User: The target is a HEAT repeat-containing protein from Streptomyces, possibly just one domain of it.

Target sequence: MRRAVLDPDARIRYHARATLYARGHTDLAPRVYRDALAPASVPDATAIGALGGLADPGGACDVPRILDFTAHPKARVRAEAWRALSILDPRELGRRADRLAADPSDKVRRHLPGPRAD

Starting minibinder sequence: MSRLEKKLVVIIYYIEVLVEFHLELGILEGEDPNNLSDADREAIVYFIIETFDENLEDAIEDFFDDD

Modelled complex:
């Protein structure tokens, strides 16, 4: 169960979450993602899957931990963290736009926000 | 590796991951740990069919793209 919820393939992660939700297990996926991100050292593939997956069921409580991963040495992890932040707390992303713009990776900088009504 | 062989590798991977997922979910729910329900088997088959028809080329590229 944990394997599919955290899989690097977003199609597998989505299937796992949708199945859990349909069967009434609404808290399992966010708990798996939060537990996977809790250790001080998280394998890169695990961080990618957990950050990528958490953007859907996550909330404001997850923002402090996601912010830690915006400084990660691997560009793919930073990109997933900024993407998750853009969904869960766009204002916090906006406050950090200068740091995002300075990131050496084009894949990361793609998450700079465009203009929005809010 | 041939294109057909790459497709089979990806499909086998998906089947293995999703079978494991559905069995573990059944265990969580107090069901038979050695058997998939008809609904579980159907869900896996539909996932494979949808992925095969529309996304399998992308999945192959992702699966075999080592950096």
């Amino acid at each position: 169960m944990r394997r599919a919820v955290l899989d690097p393939d977003a199609r597998i992660r989505y299937h796992a979450r949708a199945t859990l939700y349909a069967r009434g297990h609404t808290d399992l996926a966010p708990r798996v993602y939060r537990d996977a991100l809790a250790p001080a050292s998280v394998p890169d593939a695990t961080a990618i899957g957990a950050l990528g997956g958490l953007a859907d069921p996550g909330g404001a409580c997850d923002v402090p931990r996601i912010l830690d991963f915006t400084a990660h040495p691997k560009a793919r992890v930073r990109a997933e963290a900024w993407r998750a932040l853009s969904i869960l707390d766009p204002r916090e992303l906006g406050r950090r736009a200068d740091r995002l713009a300075a990131d050496p990776s084009d894949k990361v900088r793609r998450h700079l926000p465009g203009p929005r009504a809010d | 590796m041939s294109r057909l062989e790459k497709k089979l590798v990806v499909i086998i991977y998906y089947i293995e991951v999703l079978v494991e997922f559905h069995l573990e979910l059944g265990i969580l729910e107090g069901e038979d740990p050695n058997n998939l329900s008809d609904a579980d088997r159907e869900a896996i088959v539909y996932f494979i069919i949808e992925t095969f028809d529309e996304n399998l080329e992308d999945a192959i590229e992702d699966f075999f793209d080592d950096d």

Model: All structures and binding effects here are computed, and only experiments could confirm them.

User: The first trial is F21K+L28M, both in the binder's first helix. F21 lies against the target's M1, A4, A16, T19 and L20, while the binder's L28 only grazes the target's M1, H25 and L28. What happens?

Model: The pair is predicted to impair binding severely, so the starting sequence remains the working design. K21 keeps only the target's M1 and A4, and M28 just brushes R2. A flexible, charged lysine is probably a poor substitute for a phenyl ring on this largely nonpolar patch, though L28M may contribute.

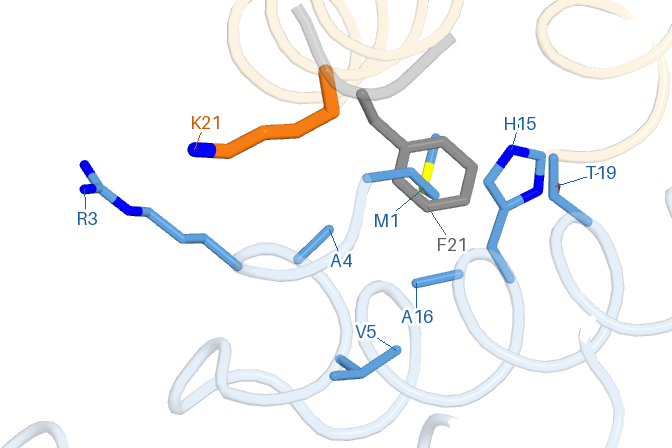
F21K is shown with the old side chain in gray, the new one in orange and target residues, including M1, A4, A16 and T19, in blue. The close-ups each come from a single predicted structure, whose polar contacts are dashed; a bond that most other predictions lack is treated as absent in the text.

User: What about H22Y+D66N? H22, in the first helix, hydrogen-bonds to the target's H15, and D66, in the tail, has no lasting contact.

Model: This is expected to enhance affinity, and both mutations enter the working design. Y22 keeps the bond to H15 and also reaches the target's T19, hydrogen-bonding to it and resting against it. N66 stays clear, so the longer tyrosine is the likelier cause, although neither mutation is tested alone.

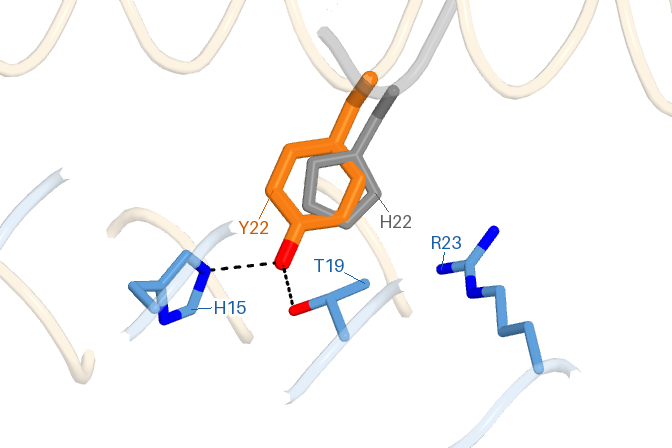
H22Y is shown with the target's H15, T19 and R23.

User: And E20G+F21Y? The binder's E20 forms a salt bridge with the target's R3, and the neighboring F21 covers the patch around A4 and A16.

Model: It scores far below the working design. G20 loses the bridge, and Y21 leaves the target's A16, T19 and L20 for R3, D7 and I12, hydrogen-bonding to D7. The hydroxyl may draw the ring toward a polar partner, and glycine may loosen the helix enough to allow that.

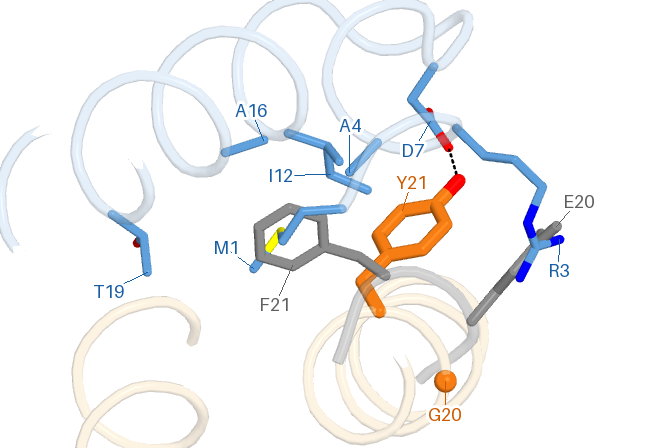
F21Y and E20G are shown with target residues including R3, D7, I12 and A16.

User: How does Y13D+F21W fare? Y13, in the first helix, hydrogen-bonds to the target's D7 and leans on D7 and I12. F21 has its usual nonpolar contacts.

Model: A large reduction in affinity is expected, and the binder cannot be placed reliably on the target. Aspartate would bring a negative charge near D7, and tryptophan may be too bulky for the F21 site, but both explanations are conjecture.

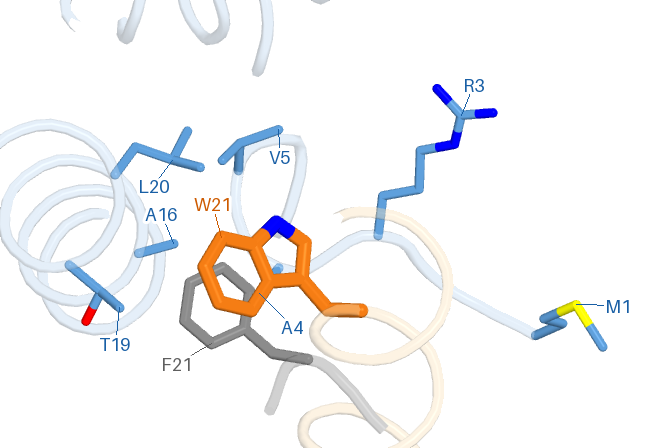
F21W is shown with target residues including M1, A4, A16 and L20.

User: Take Y22F+D40E. Y22 hydrogen-bonds to the target's H15 and T19, and D40, in the second helix, pairs with the target's R23.

Model: Conservative as they look, these mutations are predicted to impair binding greatly, and no dependable binding arrangement emerges. Phenylalanine lacks the hydroxyl for those hydrogen bonds, while the longer glutamate could misplace the charge facing R23. Their effects cannot be separated.

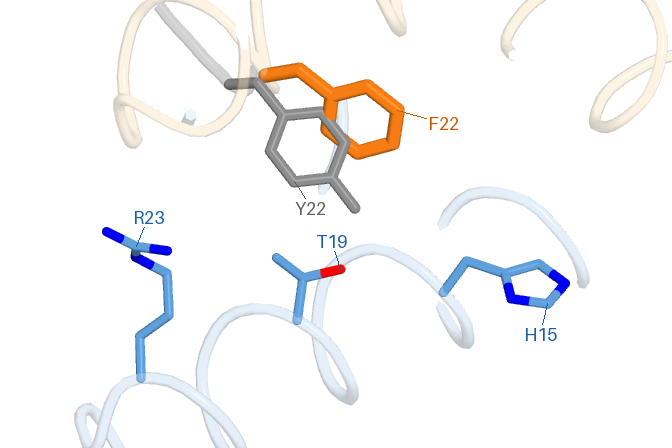
Y22F is shown beside the target's H15, T19 and R23.

User: What does Y14W+N55D do? Y14, in the first helix, hydrogen-bonds to the target's D9 and touches D9 and I12. N55, in the second, rests against the target's R11.

Model: The variant scores below the working design. W14 retains only I12, and D55 still touches R11 without forming a salt bridge. Losing the tyrosine hydroxyl that suits D9's carboxylate is a plausible cost, with no new charge pair to offset it.

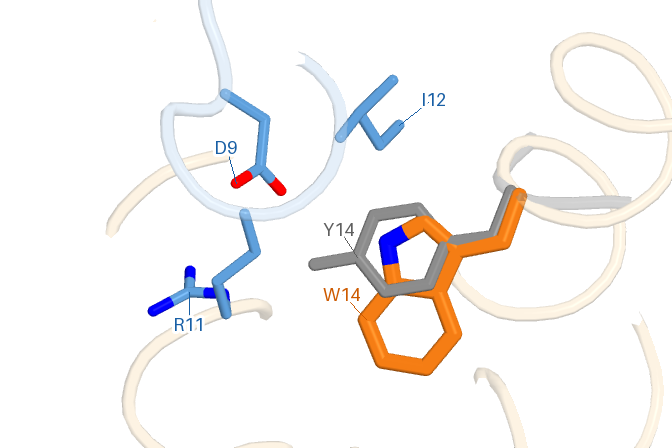
Y14W is shown with the target's D9, R11 and I12.

User: How about E20V+L25Q in the first helix? E20 pairs with the target's R3, and L25 lies along the target's R23.

Model: Binding is predicted to be badly impaired. V20 has no stable contact, and Q25 only skims the target's M1, L20 and R23. The binder's E29 also loses the target's R23 and H25, and its D62 loses R11. Leucine may hold R23's carbon chain in position for pairing, though the lost R3 bridge could matter as much.

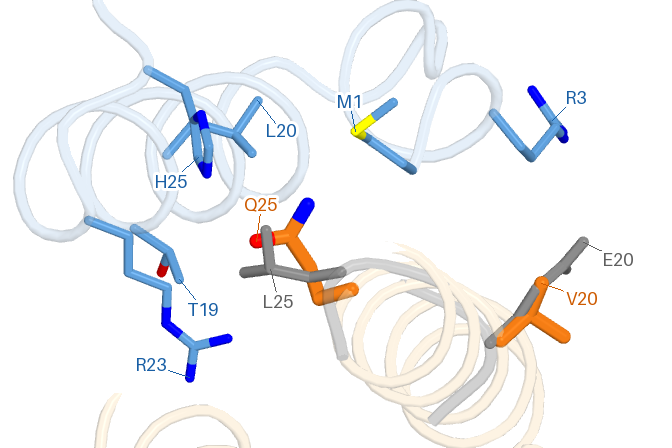
L25Q and E20V are shown with target residues including R3, L20, R23 and H25.

User: Consider I48V+N55D in the second helix. I48 makes no regular target contact, and N55 touches the target's R11.

Model: This is expected to reduce affinity. V48 stays off the target and D55 still touches R11. Elsewhere, the binder's Y22 loses the target's T19 and its E24 stops resting on M1, while its I27 gains R23 and its F52 gains R11 and H15. Both trials containing N55D fall short, which casts suspicion on it, but its own contacts do not explain why.

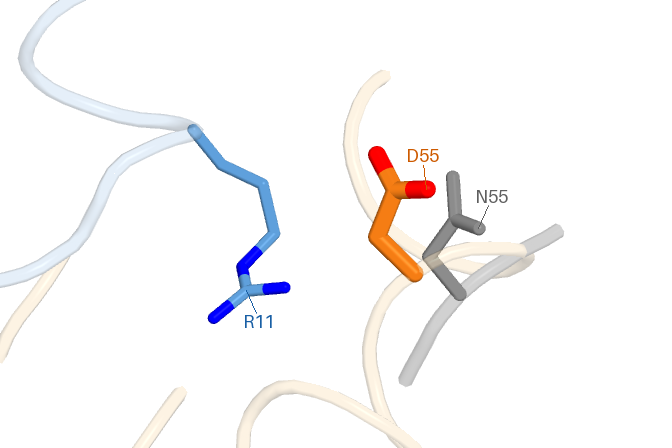
N55D is shown next to the target's R11.

User: What comes of L25F+F47K? L25 rests on the target's R23, and F47, in the second helix, contacts the target's R11, I12 and H15.

Model: It scores far below the working design, with no trustworthy model of the complex. Lysine would replace an aromatic surface with a positive charge beside R11, and a ring at 25 might crowd R23. Either could be responsible.

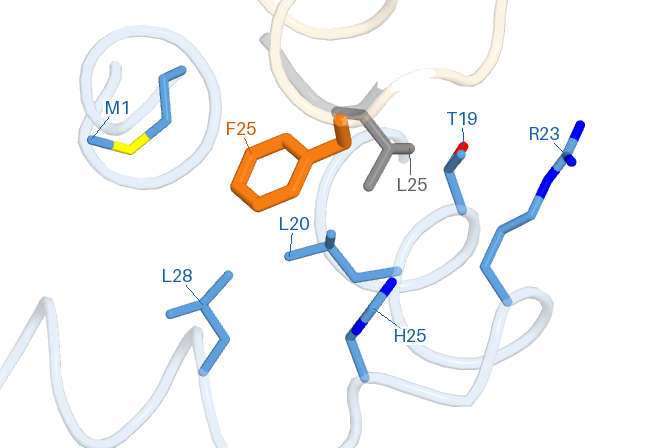
L25F is shown with target residues including L20, R23 and H25.

User: And L18R+F21L? L18, in the first helix, touches the target's H15, and F21 spans the patch from M1 to L20.

Model: The pair is expected to reduce affinity sharply, and the binder's position becomes uncertain. Leucine is nonpolar but may cover too little of the F21 site, while arginine at 18 would put a long, charged chain where a compact hydrophobic one sits.

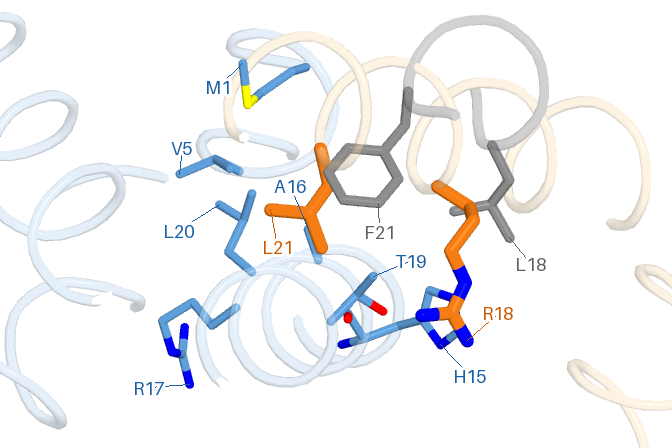
F21L and L18R are overlaid on the earlier design's pose, with target residues including H15, A16, T19 and L20.

User: What about E20D+F21Y? Again, E20 bridges to the target's R3, and F21 contacts M1, A4, A16, T19 and L20.

Model: This is predicted to impair binding, though less than E20G+F21Y. Y21 stays on the patch and hydrogen-bonds to the backbone of the target's A16, but loses L20, and the binder's Y22 loses its bond to T19. D20 only grazes the target's M1, apparently too short to reach R3. The new hydrogen bond seems not to repay these losses.

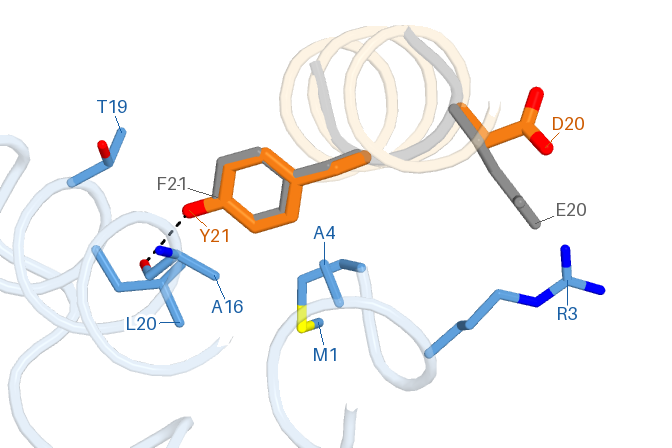
F21Y and E20D are shown with target residues including R3, A16, T19 and L20.

User: How does Y13F+D67Q do? Y13 bonds to the target's D7 and touches I12. The terminal D67 makes a backbone hydrogen bond to the target's K74 and a salt bridge with K107.

Model: It scores far below the working design, and the binder shifts on the target. F13 touches the target's R3 instead, and Q67 comes free. The binder's Y14 loses D9, and its Y22 loses the bond to T19. The Y13 hydroxyl may help keep the helix aligned, but the tail loses its anchors at the same time.

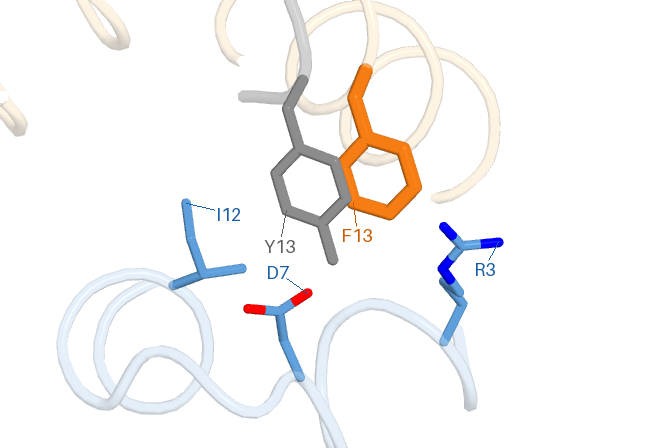
Y13F is shown with the target's R3, D7 and I12.

User: What happens with F21M+F47Q? F21 covers the target's nonpolar patch, and F47 meets its R11, I12 and H15.

Model: A steep reduction in affinity is expected. M21 keeps the patch except for L20. Q47 touches and hydrogen-bonds to H15 but gives up R11 and I12. Flexible chains probably fill these sites less well than broad, rigid rings, although the loss cannot be assigned to either mutation.

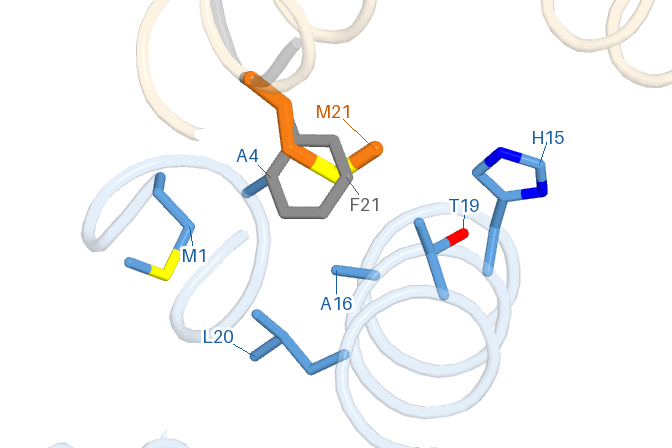
F21M is shown with target residues including M1, A4, A16 and L20.

User: And E24D+A59I? E24, in the first helix, touches the target's M1 and hydrogen-bonds to its backbone. A59, in the second, hardly reaches the target's R11.

Model: The combination is predicted to improve binding and becomes the working design. D24 preserves the M1 contacts, and I59 now sits against R11. The binder's T51 also gains R11, while its N55 leaves R11 and its F47 leaves I12. The larger hydrophobic side chain at 59 plausibly helps by covering the arginine's carbon chain, but it is not tested alone.

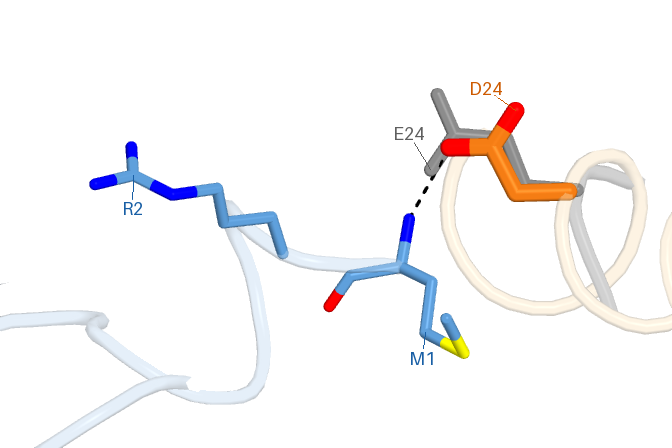
E24D is shown with the target's M1 and R2.

User: What about D24G+I59V? D24 bonds to the backbone of the target's M1, and I59 rests against the target's R11.

Model: This scores about level with the working design, which keeps D24 and I59. G24 has only a faint contact with M1, though the binder's L25 now reaches that residue. V59 still meets R11, while the binder's T51 loses it. The M1 hydrogen bond therefore looks dispensable, and valine seems large enough at 59.

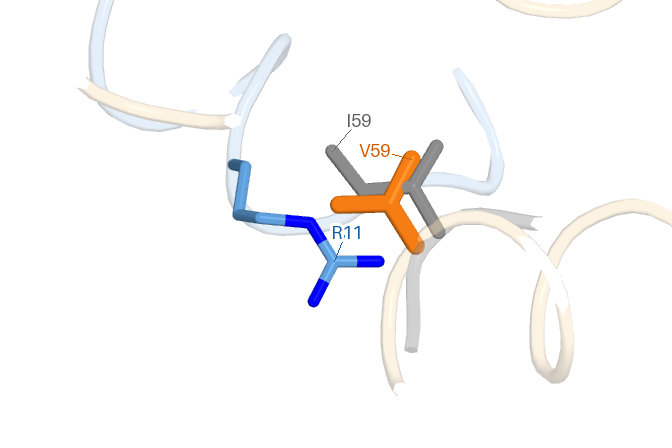
I59V is shown beside the target's R11.

User: How does P33A+F63H turn out? P33 is in the loop between the helices and F63 is late in the second helix. Neither touches the target consistently.

Model: It is expected to enhance affinity, and both mutations are carried forward. H63 forms a hydrogen bond to the target's D9, something phenylalanine's side chain cannot do. A33 remains away from the target, so the new bond is the more evident explanation, though an effect on the loop is possible.

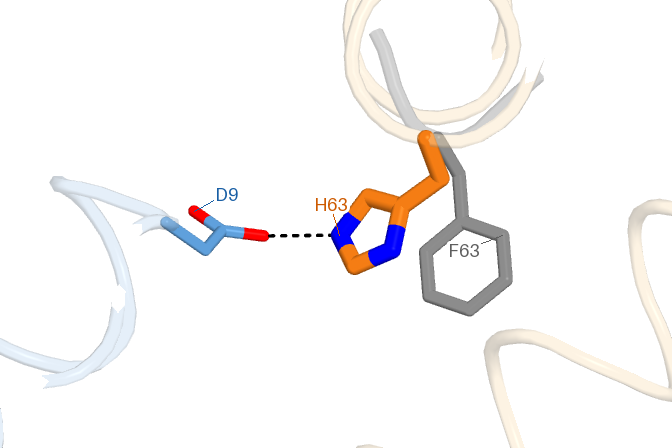
F63H is shown with the target's D9.

User: Take Y14W+A43I. Y14 hydrogen-bonds to the target's D9 and touches D9 and I12, while A43, in the second helix, has no persistent contact.

Model: These are predicted to impair binding heavily. W14 touches D9, R11 and I12 but lacks the hydrogen bond, as in the earlier Y14W trial, and I43 makes no lasting contact. The binder's E16 gains a salt bridge with the target's R3, yet Y13 loses I12, Y22 stops resting on T19 and L25 loses R23. The missing hydroxyl may matter, and either bulkier residue could disturb the helices' fit.

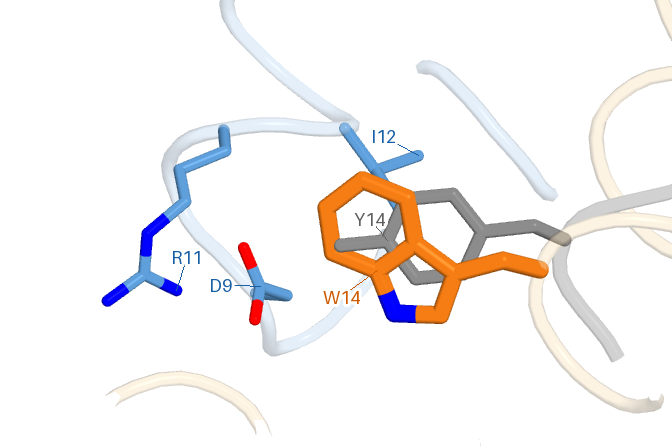
Y14W is shown among the target's D9, R11 and I12.

User: What does D40L+D62N do? These second-helix aspartates form salt bridges with the target's R23 and R11, respectively.

Model: The variant scores far below the working design, and the predictions settle on no reliable placement. Both replacements remove a negative charge facing an arginine, which suggests that at least one of these bridges is important.

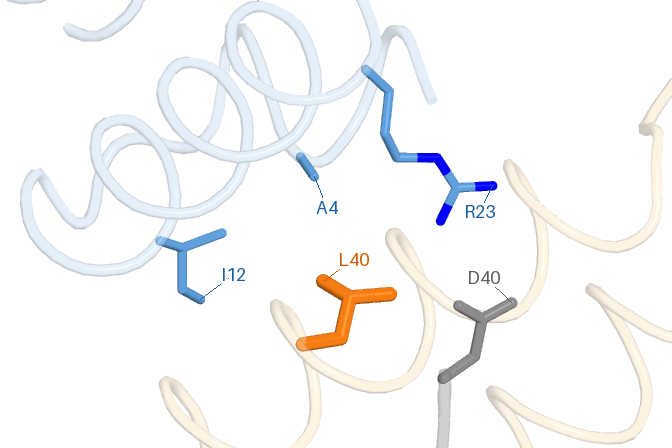
D40L is overlaid on the earlier design's pose, with the target's A4, I12 and R23.

User: Which design is best overall, and what does this target want from a binder?

Model: The best design combines H22Y+E24D+P33A+A59I+F63H+D66N. It scores far above the start, and its interface is predicted with confidence.

Final sequence: MSRLEKKLVVIIYYIEVLVEFYLDLGILEGEDANNLSDADREAIVYFIIETFDENLEDIIEDHFDND

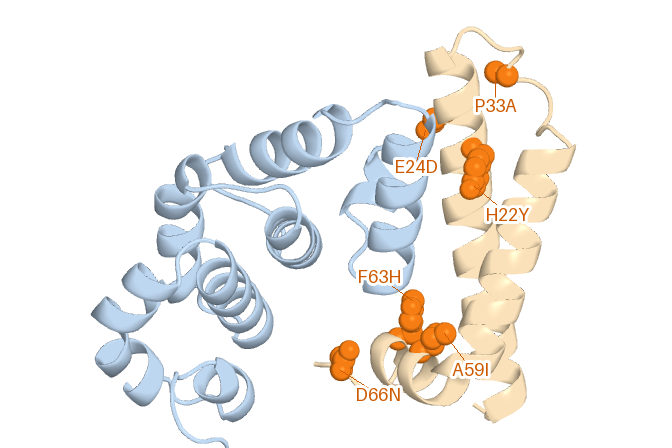
The whole final complex is shown with the target in pale blue, the binder in pale orange and side chains that differ from the start as orange spheres.

Because mutations come in pairs, preferences at single positions are inferences. On the binder's first helix, the predictions favor phenylalanine at 21, covering the target's M1, A4, A16, T19 and L20. Every variant with lysine, tyrosine, tryptophan, leucine or methionine there falls short. They also favor tyrosines at 13, 14 and 22, whose rings supply contact surface while their hydroxyls reach the target's D7, D9, and H15 and T19, respectively.

The target's arginines appear to want both an acidic partner and nonpolar cover. R23 gets these from the binder's E29, D40 and L25. R11 gets them from D62, F47 and an isoleucine or valine at 59. Histidine at 63 adds a bond to the target's D9, while position 24 looks tolerant.

The predictions argue against removing the tyrosine hydroxyls, putting polar or charged side chains at 18, 21, 25 or 47, and neutralizing the aspartates at 40 and 62. They also disfavor aspartate at 55 and replacing the binder's E20. Even keeping a charge may not suffice, since its reach seems to matter too.